# An Antibody Fv on the Acidic Helical Face of a Bacterial Carrier Domain

The surface under study is a small, mostly helical face where leucines and isoleucines lie among many acidic side chains. It belongs to a carrier domain-containing protein from Bacteroidota, and the binder is an antibody Fv with a heavy (VH) and a light (VL) variable domain. Carrier domains typically shuttle chemical intermediates on a cofactor attached to a conserved serine.

Every structure and outcome below was computed, not measured, so experiments might disagree.

Target sequence: MENFLEQMAEIMEVDSVKKEDAIQSFEAWDSLATLSIIALADEEYGVSLVNQEIIDSNTIEGLYNLIQSKK

Starting antibody: VH: EVQLVESGAEVKKPGASVKVSCKASGYLSITDFIHWVRQAPGQRLEWMGWILLFLPGPKYSQKFQDRVTITRDTSASTAYMELSSLRSEDTAIYYCARMDLRVKKSGSSLFTTALDYWGQGTLVTVSS VL: QSALTQPASVSGSPGQSITISCTGTSSDIGRYNYVSWFQQHPGKAPKLMLYDVSTRASGVSSRFSGSKSGNTASLTISGLQAEDEADYYCSSRTRGFRYVFGGGTKLTVL

Computed backbone of the complex, before any changes:
């Protein structure tokens, strides 16, 4: 989890994120952020995501839980 | 291996538009970006923008955003750059370049951002 | 959009080492570890030499190395050879995966 929060902070171009943060609330949220999340899930966690799954996960913690559930 | 092949040289008059194509072949990924970069004779490289081949939305340099349109045809694995209202200072070689966004296993950055494959360049000459 | 600052030219003798600087700001080189270096021979497309500050591109000699400190990135070429004579450009990521290039440096091998 802590490593994932650091990775998400880099993707969202902020100093830090909290697990409760809404994914779509970030200023950097766009197609690039989506692509970065898909690439992260594939390379780091071995999980294949699509855009709608990322949107539906709602929060940073929701996304983390989705990734862990697909492992 | 990825290969990028651009369309042929163009000669245009001031005020016209030009559309350059960049066909990608080889192993392509959903994370592939196609960047457009130009170089006027004896001048620096200038970044114009990028597009994702398989996901929505180009991004443009502030300098070019009012005159450039970057599009794609996903089924043809081809990106396009159109520059409108051409002026003589737009005479340049226009390159496309591929970037595959990859997560790094180690290092000081999260991602690899290599512009590793370049097209051969398209000379656009704007003259009256 | 600010350009990165490079010296207009550098020179060295065969076998020597040289360093090319690339100075940006806290909004590009100072913030991101996404600096690339390109070699360009006359009439050719740019060739990627280094990316992500210090990572060599595939097939690039270990004579090429990169680093950064603060807002300045550096390319070092050791054991200079005649074929190293070319133009060298740096680039950096900026916010939103936008990019900026340096003005280029002509390397002459005497």

Residues are numbered sequentially along each chain, not by an antibody scheme. VH or VL marks antibody residues; unlabelled ones belong to the target.

In the starting model, VH covered the greasy part of the surface. F33, T31, L52 and L55 gathered around L35, while W50 and F33 reached L32. In CDR-H3, V103 lay against A39 and L40, and L110 and F111 met I11. Charge framed this core: VH K59 paired with D30, VH R102 with E43, VL R93 with E13 and VL R95 with E27. VL Y34 hydrogen-bonded to E10, and VL F97 rested on L32.

This antibody was the first reference. Each mutant was compared with the current reference and replaced it only if its computed binding was better.

## 1. VH L110→M + F111→V

Both mutations fell in CDR-H3. L110 had packed against Q7, E10 and I11, and its backbone had hydrogen-bonded to E10. F111 had covered I11 and S36. Computed binding went down, and the reference stayed. The model did not settle on a dependable arrangement for the mutant, so its new contacts cannot be read. Valine is much smaller than phenylalanine and may have left I11 less well covered, but the methionine could equally have contributed.

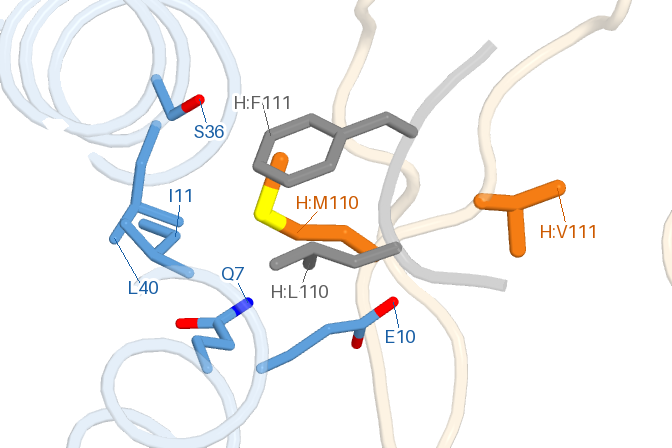
VH L110→M and F111→V, old side chains in gray and new ones in orange, with target residues Q7, E10, I11, S36 and L40 in blue. Here and below, any dashes link polar atoms that lie close in one sampled model; some don't hold up in repeat predictions, and the text doesn't count them.

## 2. VH L55→V + F111→N

L55, in CDR-H2, had packed on L35; F111 had the same contacts with I11 and S36 as before. With both replaced, the modelled interaction became weaker, and the reference was kept. Again no reliable placement emerged. Valine is a shorter hydrophobic residue than leucine, and asparagine is polar where the phenylalanine had been greasy, so either change could have cost hydrophobic contact.

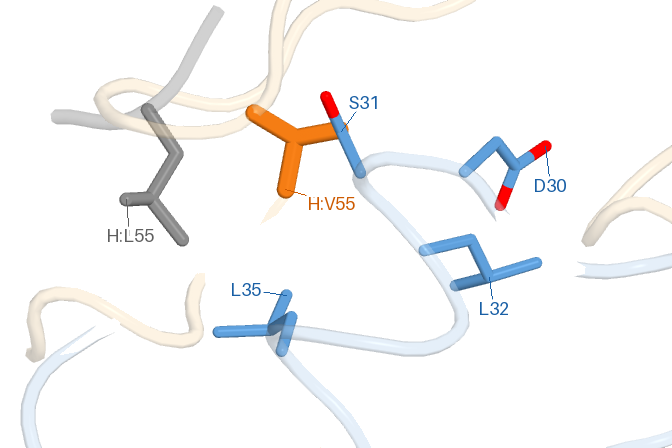
VH L55→V, laid onto the pose of the earlier design, with target residues D30, S31, L32 and L35.

## 3. VH F111→Q + VL R31→H

Here F111 became glutamine, while in CDR-L1 the VL R31, which had only grazed E13, became histidine. The prediction was again a loss, and the mutant was set aside. Its interface could not be modelled with confidence. Glutamine is long but polar, a doubtful partner for I11; histidine carries less positive charge than arginine, which may also matter beside E13.

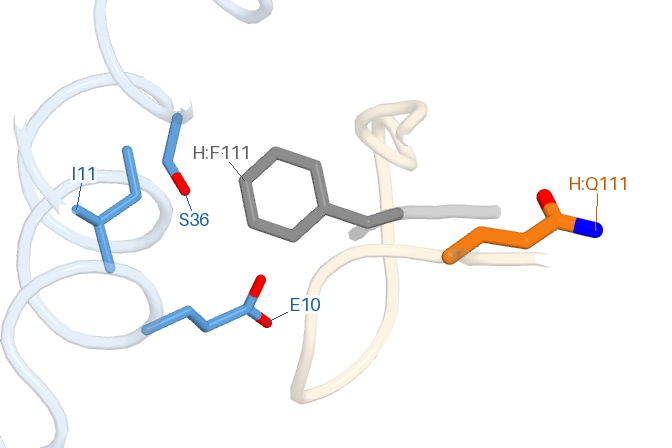
VH F111→Q, with target residues E10, I11 and S36.

## 4. VH L55→I + L110→I

Two leucines became isoleucines, one in CDR-H2 over L35 and one in CDR-H3 beside Q7, E10 and I11. Computed binding fell, leaving the reference in place. With no trustworthy pose, the contacts offer no explanation. Isoleucine is as hydrophobic as leucine but branches closer to the backbone, so a difference in shape is the likelier cause. Which position was more sensitive remains open.

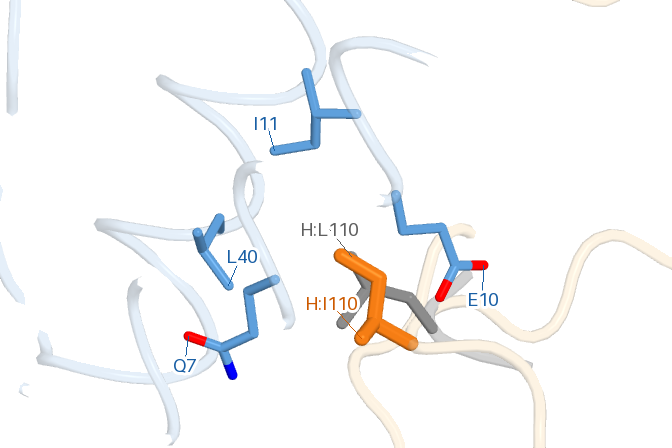
VH L110→I, with target residues Q7, E10, I11 and L40.

## 5. VH F111→N

This mutation was tested alone, removing the aromatic ring that had packed on I11 and S36. The modelled interaction weakened, and the reference did not change. The pose was uncertain once more, but the single substitution shows that asparagine at 111 was enough to lower the prediction. A small polar side chain probably cannot replace a large aromatic one against I11. The effect of L55→V in the second mutant remains unseparated.

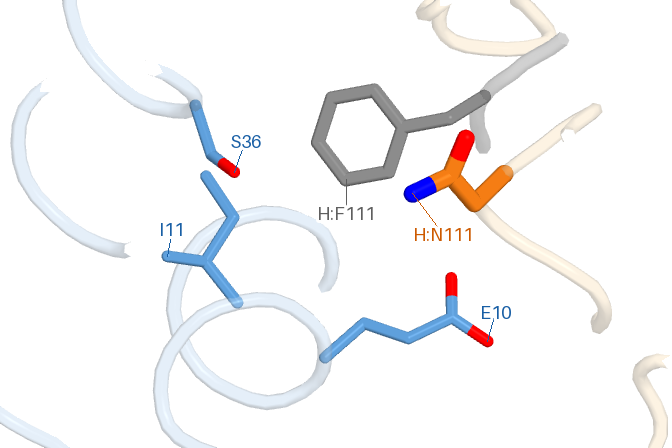
VH F111→N, with target residues E10, I11 and S36.

## 6. VL Y32→K + R95→S

Both mutations were in the light chain. Y32, in CDR-L1, had barely met E13; R95, in CDR-L3, had packed on E13 and formed a salt bridge with E27. Computed binding was essentially unchanged, so the reference was retained. K32 now approached E10, S95 made only slight contact with E13, and the salt bridge from VL R93 to E13 disappeared. The new lysine may have offset the lost arginine, since the pair of mutations kept the total charge the same.

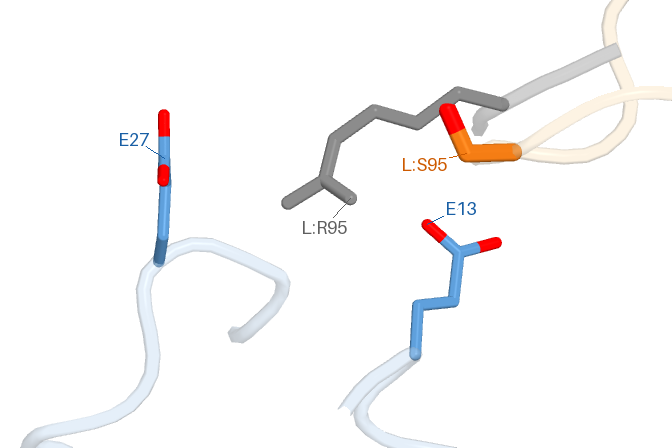
VL R95→S, with target residues E13 and E27.

## 7. VL F97→G

F97, in CDR-L3, had laid its ring on L32; glycine has no side chain to do so. Computed binding went up, and this mutant became the reference. G97 kept only faint contact with E13 and L32, and VH V103 lost its packing on L40. Because contacts were lost and none gained, they do not explain the improvement. One possibility is that the bulky ring had been a poor fit.

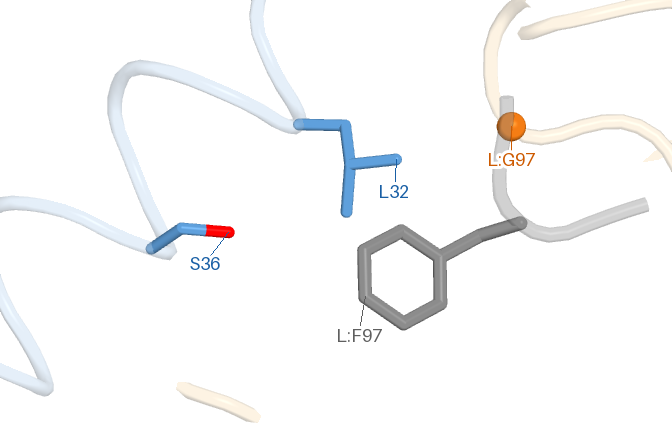
VL F97→G, with target residues L32 and S36.

## 8. VH T31→R + T113→F

T31, in CDR-H1, had packed on L35, whereas T113, in CDR-H3, had no steady contact with the target. The modelled interaction got stronger, and the double mutant became the new reference. R31 formed salt bridges with D42 and E43 and packed on L35, A39 and E43. F113 settled on L32, while VH L110 lost its contact with I11. A long, positive side chain near two acids and an aromatic ring on a leucine are both plausible sources of the gain, but they were not tested apart.

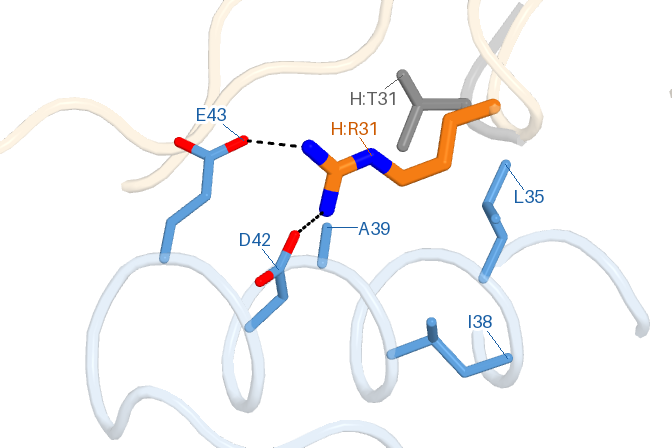
VH T31→R, with target residues L35, I38, A39, D42 and E43.

## 9. VH L110→N

In the current reference, L110 packed on Q7, E10 and L40, with its backbone hydrogen-bonded to E10. Replacing it with asparagine left computed binding level, and the reference was not updated. N110 kept the backbone bond and added a side-chain hydrogen bond to E10, but gave up L40, which VH F111 then touched. The polar contact may have roughly paid for the lost hydrophobic one.

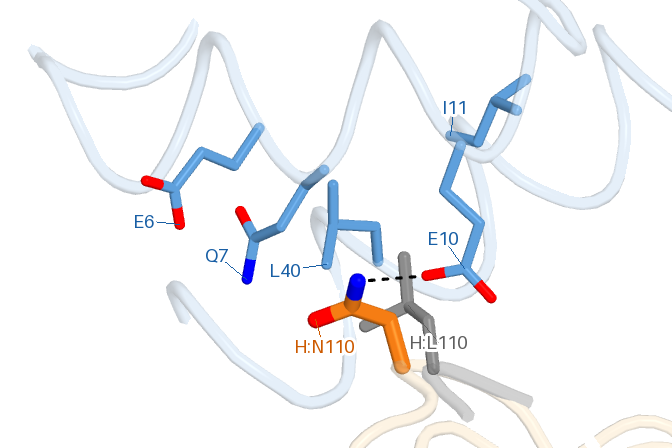
VH L110→N, with target residues E6, Q7, E10, I11 and L40.

## 10. VH L52→P + L101→I

L52, in CDR-H2, had packed on S31 and L35; L101, in CDR-H3, had also rested on L35. Computed binding rose by a large margin, and the mutant became the reference. P52 kept L35 but not S31. I101 held L35 and added A39. Nearby, VH L55 gained packing on S31, and the backbone of VH G57 formed a hydrogen bond to it, while VH R31 no longer packed on L35. Proline's rigidity may have favored a better CDR-H2 shape, but the two mutations cannot be credited separately.

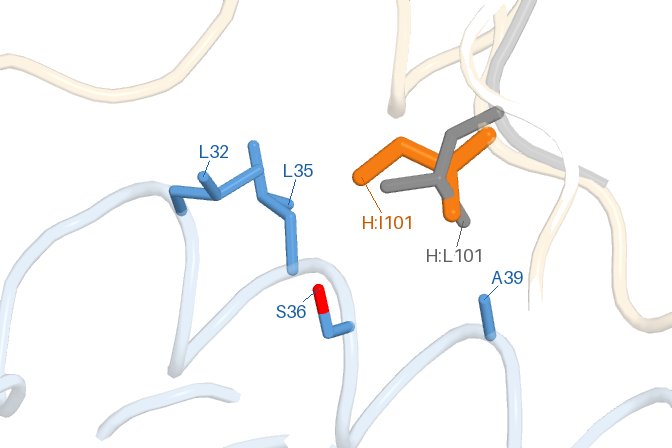
VH L101→I, with target residues L32, L35, S36 and A39.

## 11. VH L110→I + F111→Y

These CDR-H3 neighbours stood over Q7, E10 and L40 (L110) and over I11 and S36 (F111). The prediction dropped steeply, and the reference stood. Yet I110 lost only L40, and Y111 kept both its contacts and added a side-chain hydrogen bond to the backbone of S36. The listed contacts therefore do not account for so large a loss. Tyrosine's added polar group may be unwelcome in a greasy setting, though the isoleucine could be as much to blame.

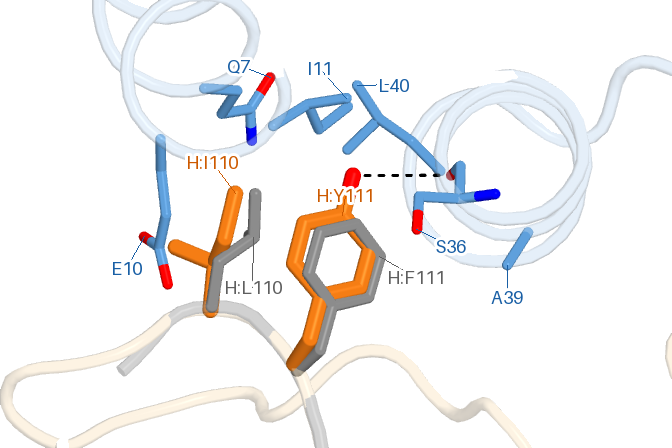
VH F111→Y and L110→I, with target residues Q7, E10, I11, S36, A39 and L40.

## 12. VH D100→R + L110→N

D100, in CDR-H3, had made no steady contact, while L110 had its familiar place by Q7, E10 and L40. Computed binding improved, and this mutant became the reference. R100 still touched nothing steadily. N110 packed on Q7 and hydrogen-bonded to E10 through both backbone and side chain. VH I101 gained L32 and S36, and VH R31 gained packing on E43; VH L55 lost S31 and T34, and VH F111 lost S36. Since L110→N alone had been neutral in an earlier reference, D100→R may have helped by replacing a negative charge with a positive one near an acidic surface.

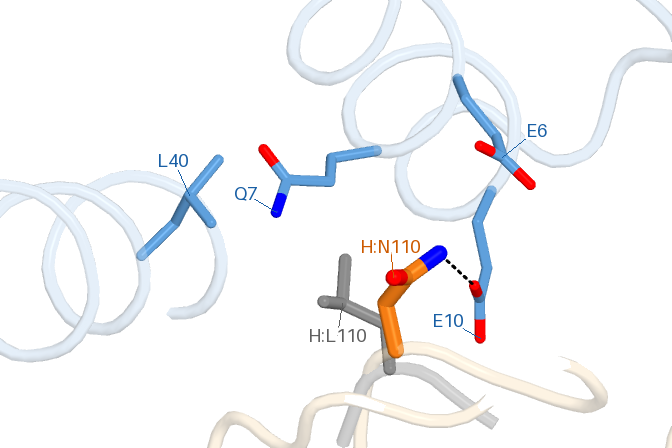
VH L110→N, with target residues E6, Q7, E10 and L40.

## 13. VH R102→H + F113→I

Both positions lie in CDR-H3. R102 now only brushed E43, while F113 packed on L32. The modelled interaction weakened greatly, and the reference was unchanged. H102 still brushed E43, but I113 had no steady target contact. VH I101 lost S36 and A39, and VH V103 lost L40, although VH L55 and F111 recovered some packing. Losing the aromatic ring over L32 is a likely cause, with the reduced charge at 102 a possible second one.

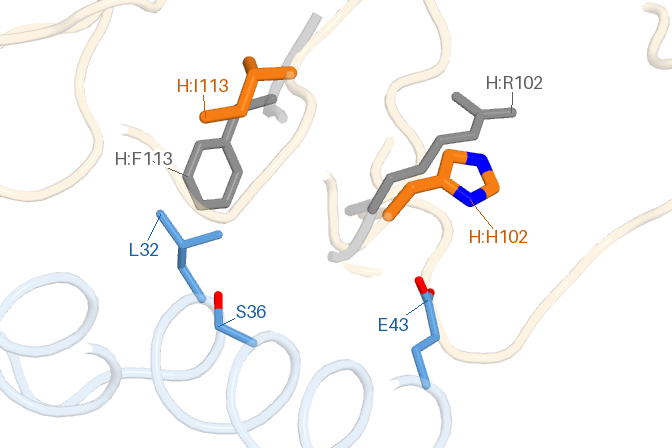
VH F113→I and R102→H, with target residues L32, S36 and E43.

## 14. VH R31→Y + K105→Y

R31 had salt bridges to D42 and E43; K105, in CDR-H3, had one to E44. Turning both into tyrosines made almost no difference to computed binding, and the reference was kept. Y31 packed on I38 and A39 and hydrogen-bonded to D42, while the side chain of Y105 hydrogen-bonded to the backbone of E43. Tyrosine can combine packing with hydrogen bonding, which may have compensated for the lost charge pairs.

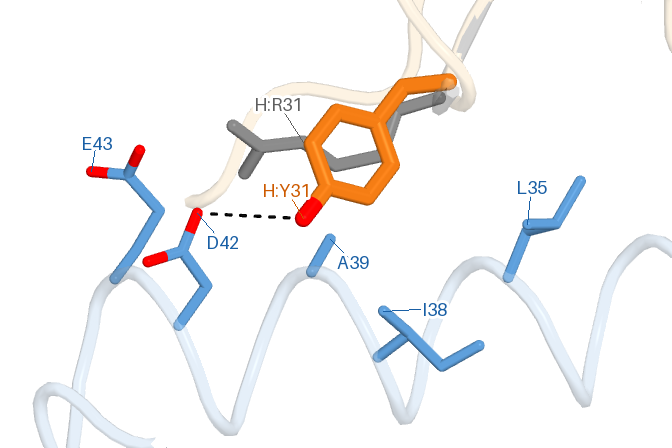
VH R31→Y, with target residues L35, I38, A39, D42 and E43.

## 15. VH P56→S + G57→Y

In CDR-H2, P56 had hardly met S31, and G57 had held it through a backbone hydrogen bond. The mutant came out even with the reference, which remained. S56 hydrogen-bonded to S31 and packed on it, Y57 packed on D30 while keeping the backbone bond, and VH W50 also reached S31. These extra contacts brought no predicted benefit, perhaps because they sit at a polar spot where water can compete.

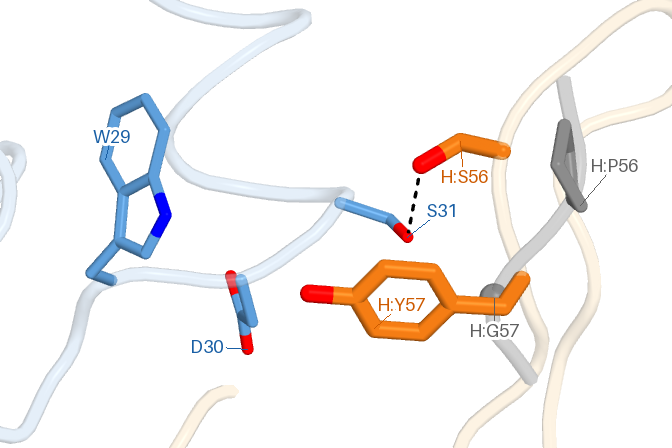
VH G57→Y and P56→S, with target residues W29, D30 and S31.

## 16. VL R93→G

R93, in CDR-L3, had formed a salt bridge with E13, and glycine removed its whole side chain. Computed binding fell sharply, and the reference held. G93 made no steady contact, and the neighbouring salt bridge from VL R95 to E27 vanished too; VH F111 regained S36. Because this mutation stood alone, the loss can be assigned to it, most likely through the missing positive charge beside E13.

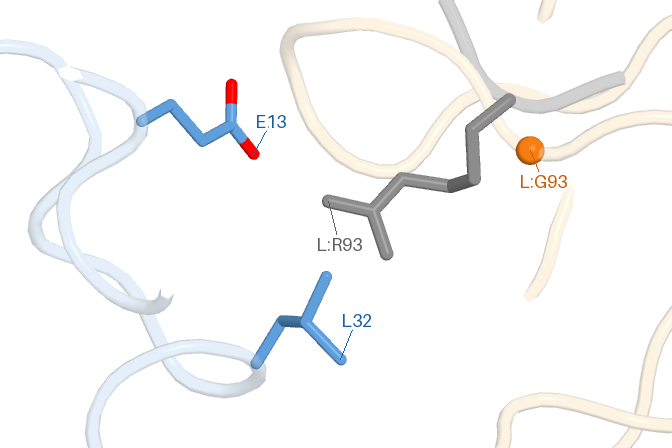
VL R93→G, with target residues E13 and L32.

## 17. VH R31→K + N110→L

R31 had salt bridges to D42 and E43 and packed on A39 and E43; N110 had hydrogen bonds to E10 and packing on Q7. Computed binding hardly moved, and the reference was not replaced. K31 kept both salt bridges and A39. L110 packed on Q7, E10 and L40 and kept its backbone bond. VH I101 lost L32 and S36, and VH K105 lost E44, while the side chain of VL R95 hydrogen-bonded to the backbone of E13. Lysine preserves arginine's positive charge, which fits the small effect.

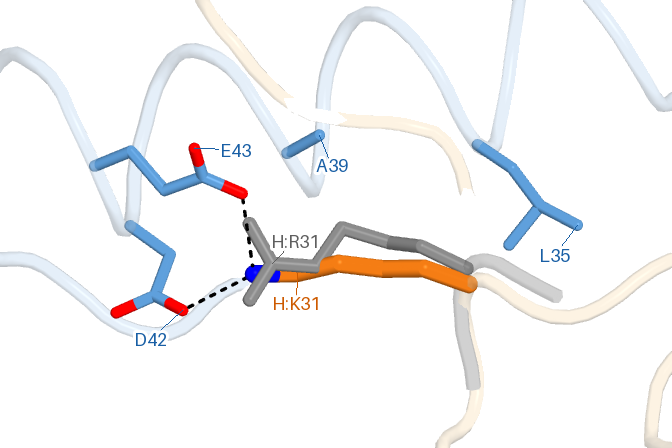
VH R31→K, with target residues L35, A39, D42 and E43.

## The resulting antibody

The best design overall was mutant 12, whose computed binding was far better than that of the starting antibody. It carries VH T31→R, L52→P, D100→R, L101→I, L110→N and T113→F, plus VL F97→G.

Final antibody: VH: EVQLVESGAEVKKPGASVKVSCKASGYLSIRDFIHWVRQAPGQRLEWMGWIPLFLPGPKYSQKFQDRVTITRDTSASTAYMELSSLRSEDTAIYYCARMRIRVKKSGSSNFTFALDYWGQGTLVTVSS VL: QSALTQPASVSGSPGQSITISCTGTSSDIGRYNYVSWFQQHPGKAPKLMLYDVSTRASGVSSRFSGSKSGNTASLTISGLQAEDEADYYCSSRTRGGRYVFGGGTKLTVL

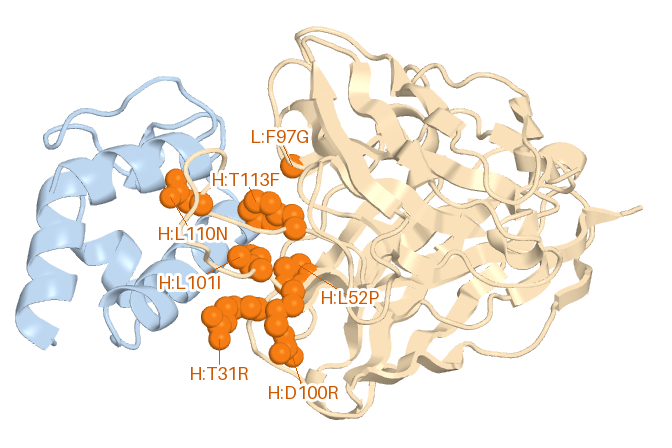
The whole final complex, with the target in pale blue, the binder in pale orange, and the side chains that differ from the start as orange spheres.

## What this target wants from a binder

The predictions favor a hydrophobic centre held within a positively charged rim. At the centre, VH F33, W50, P52, L55, I101 and V103 cover L32, L35, A39 and L40. Proline at 52 and isoleucine at 101 came with a large gain, but only as a pair. Leucine at 55 is the cautious choice, since valine and isoleucine there appeared only in weaker double mutants.

VH 111 favors phenylalanine. Asparagine alone lowered computed binding, and valine, glutamine and tyrosine appeared only in losing pairs. An aromatic residue at VH 113, over L32, is also favored, though it was never tested alone. VH 110 accepts leucine or asparagine about equally, while isoleucine there appeared in two losing pairs.

Around the rim, the clearest need is a positive side chain at VL 93, facing E13. VH 31 should reach D42, which arginine, lysine and tyrosine all did. VH K59 and VL R95 meet D30 and E27, but K59 was never varied, and losing R95 together with a new lysine at VL 32 was neutral. Arginine at VH 100 may help without direct contact. At VL 97, glycine is favored over phenylalanine.

What to avoid, on these predictions, is stripping positive charge from the side facing E13, putting small or polar residues in place of VH F111, and assuming that more contacts mean stronger binding.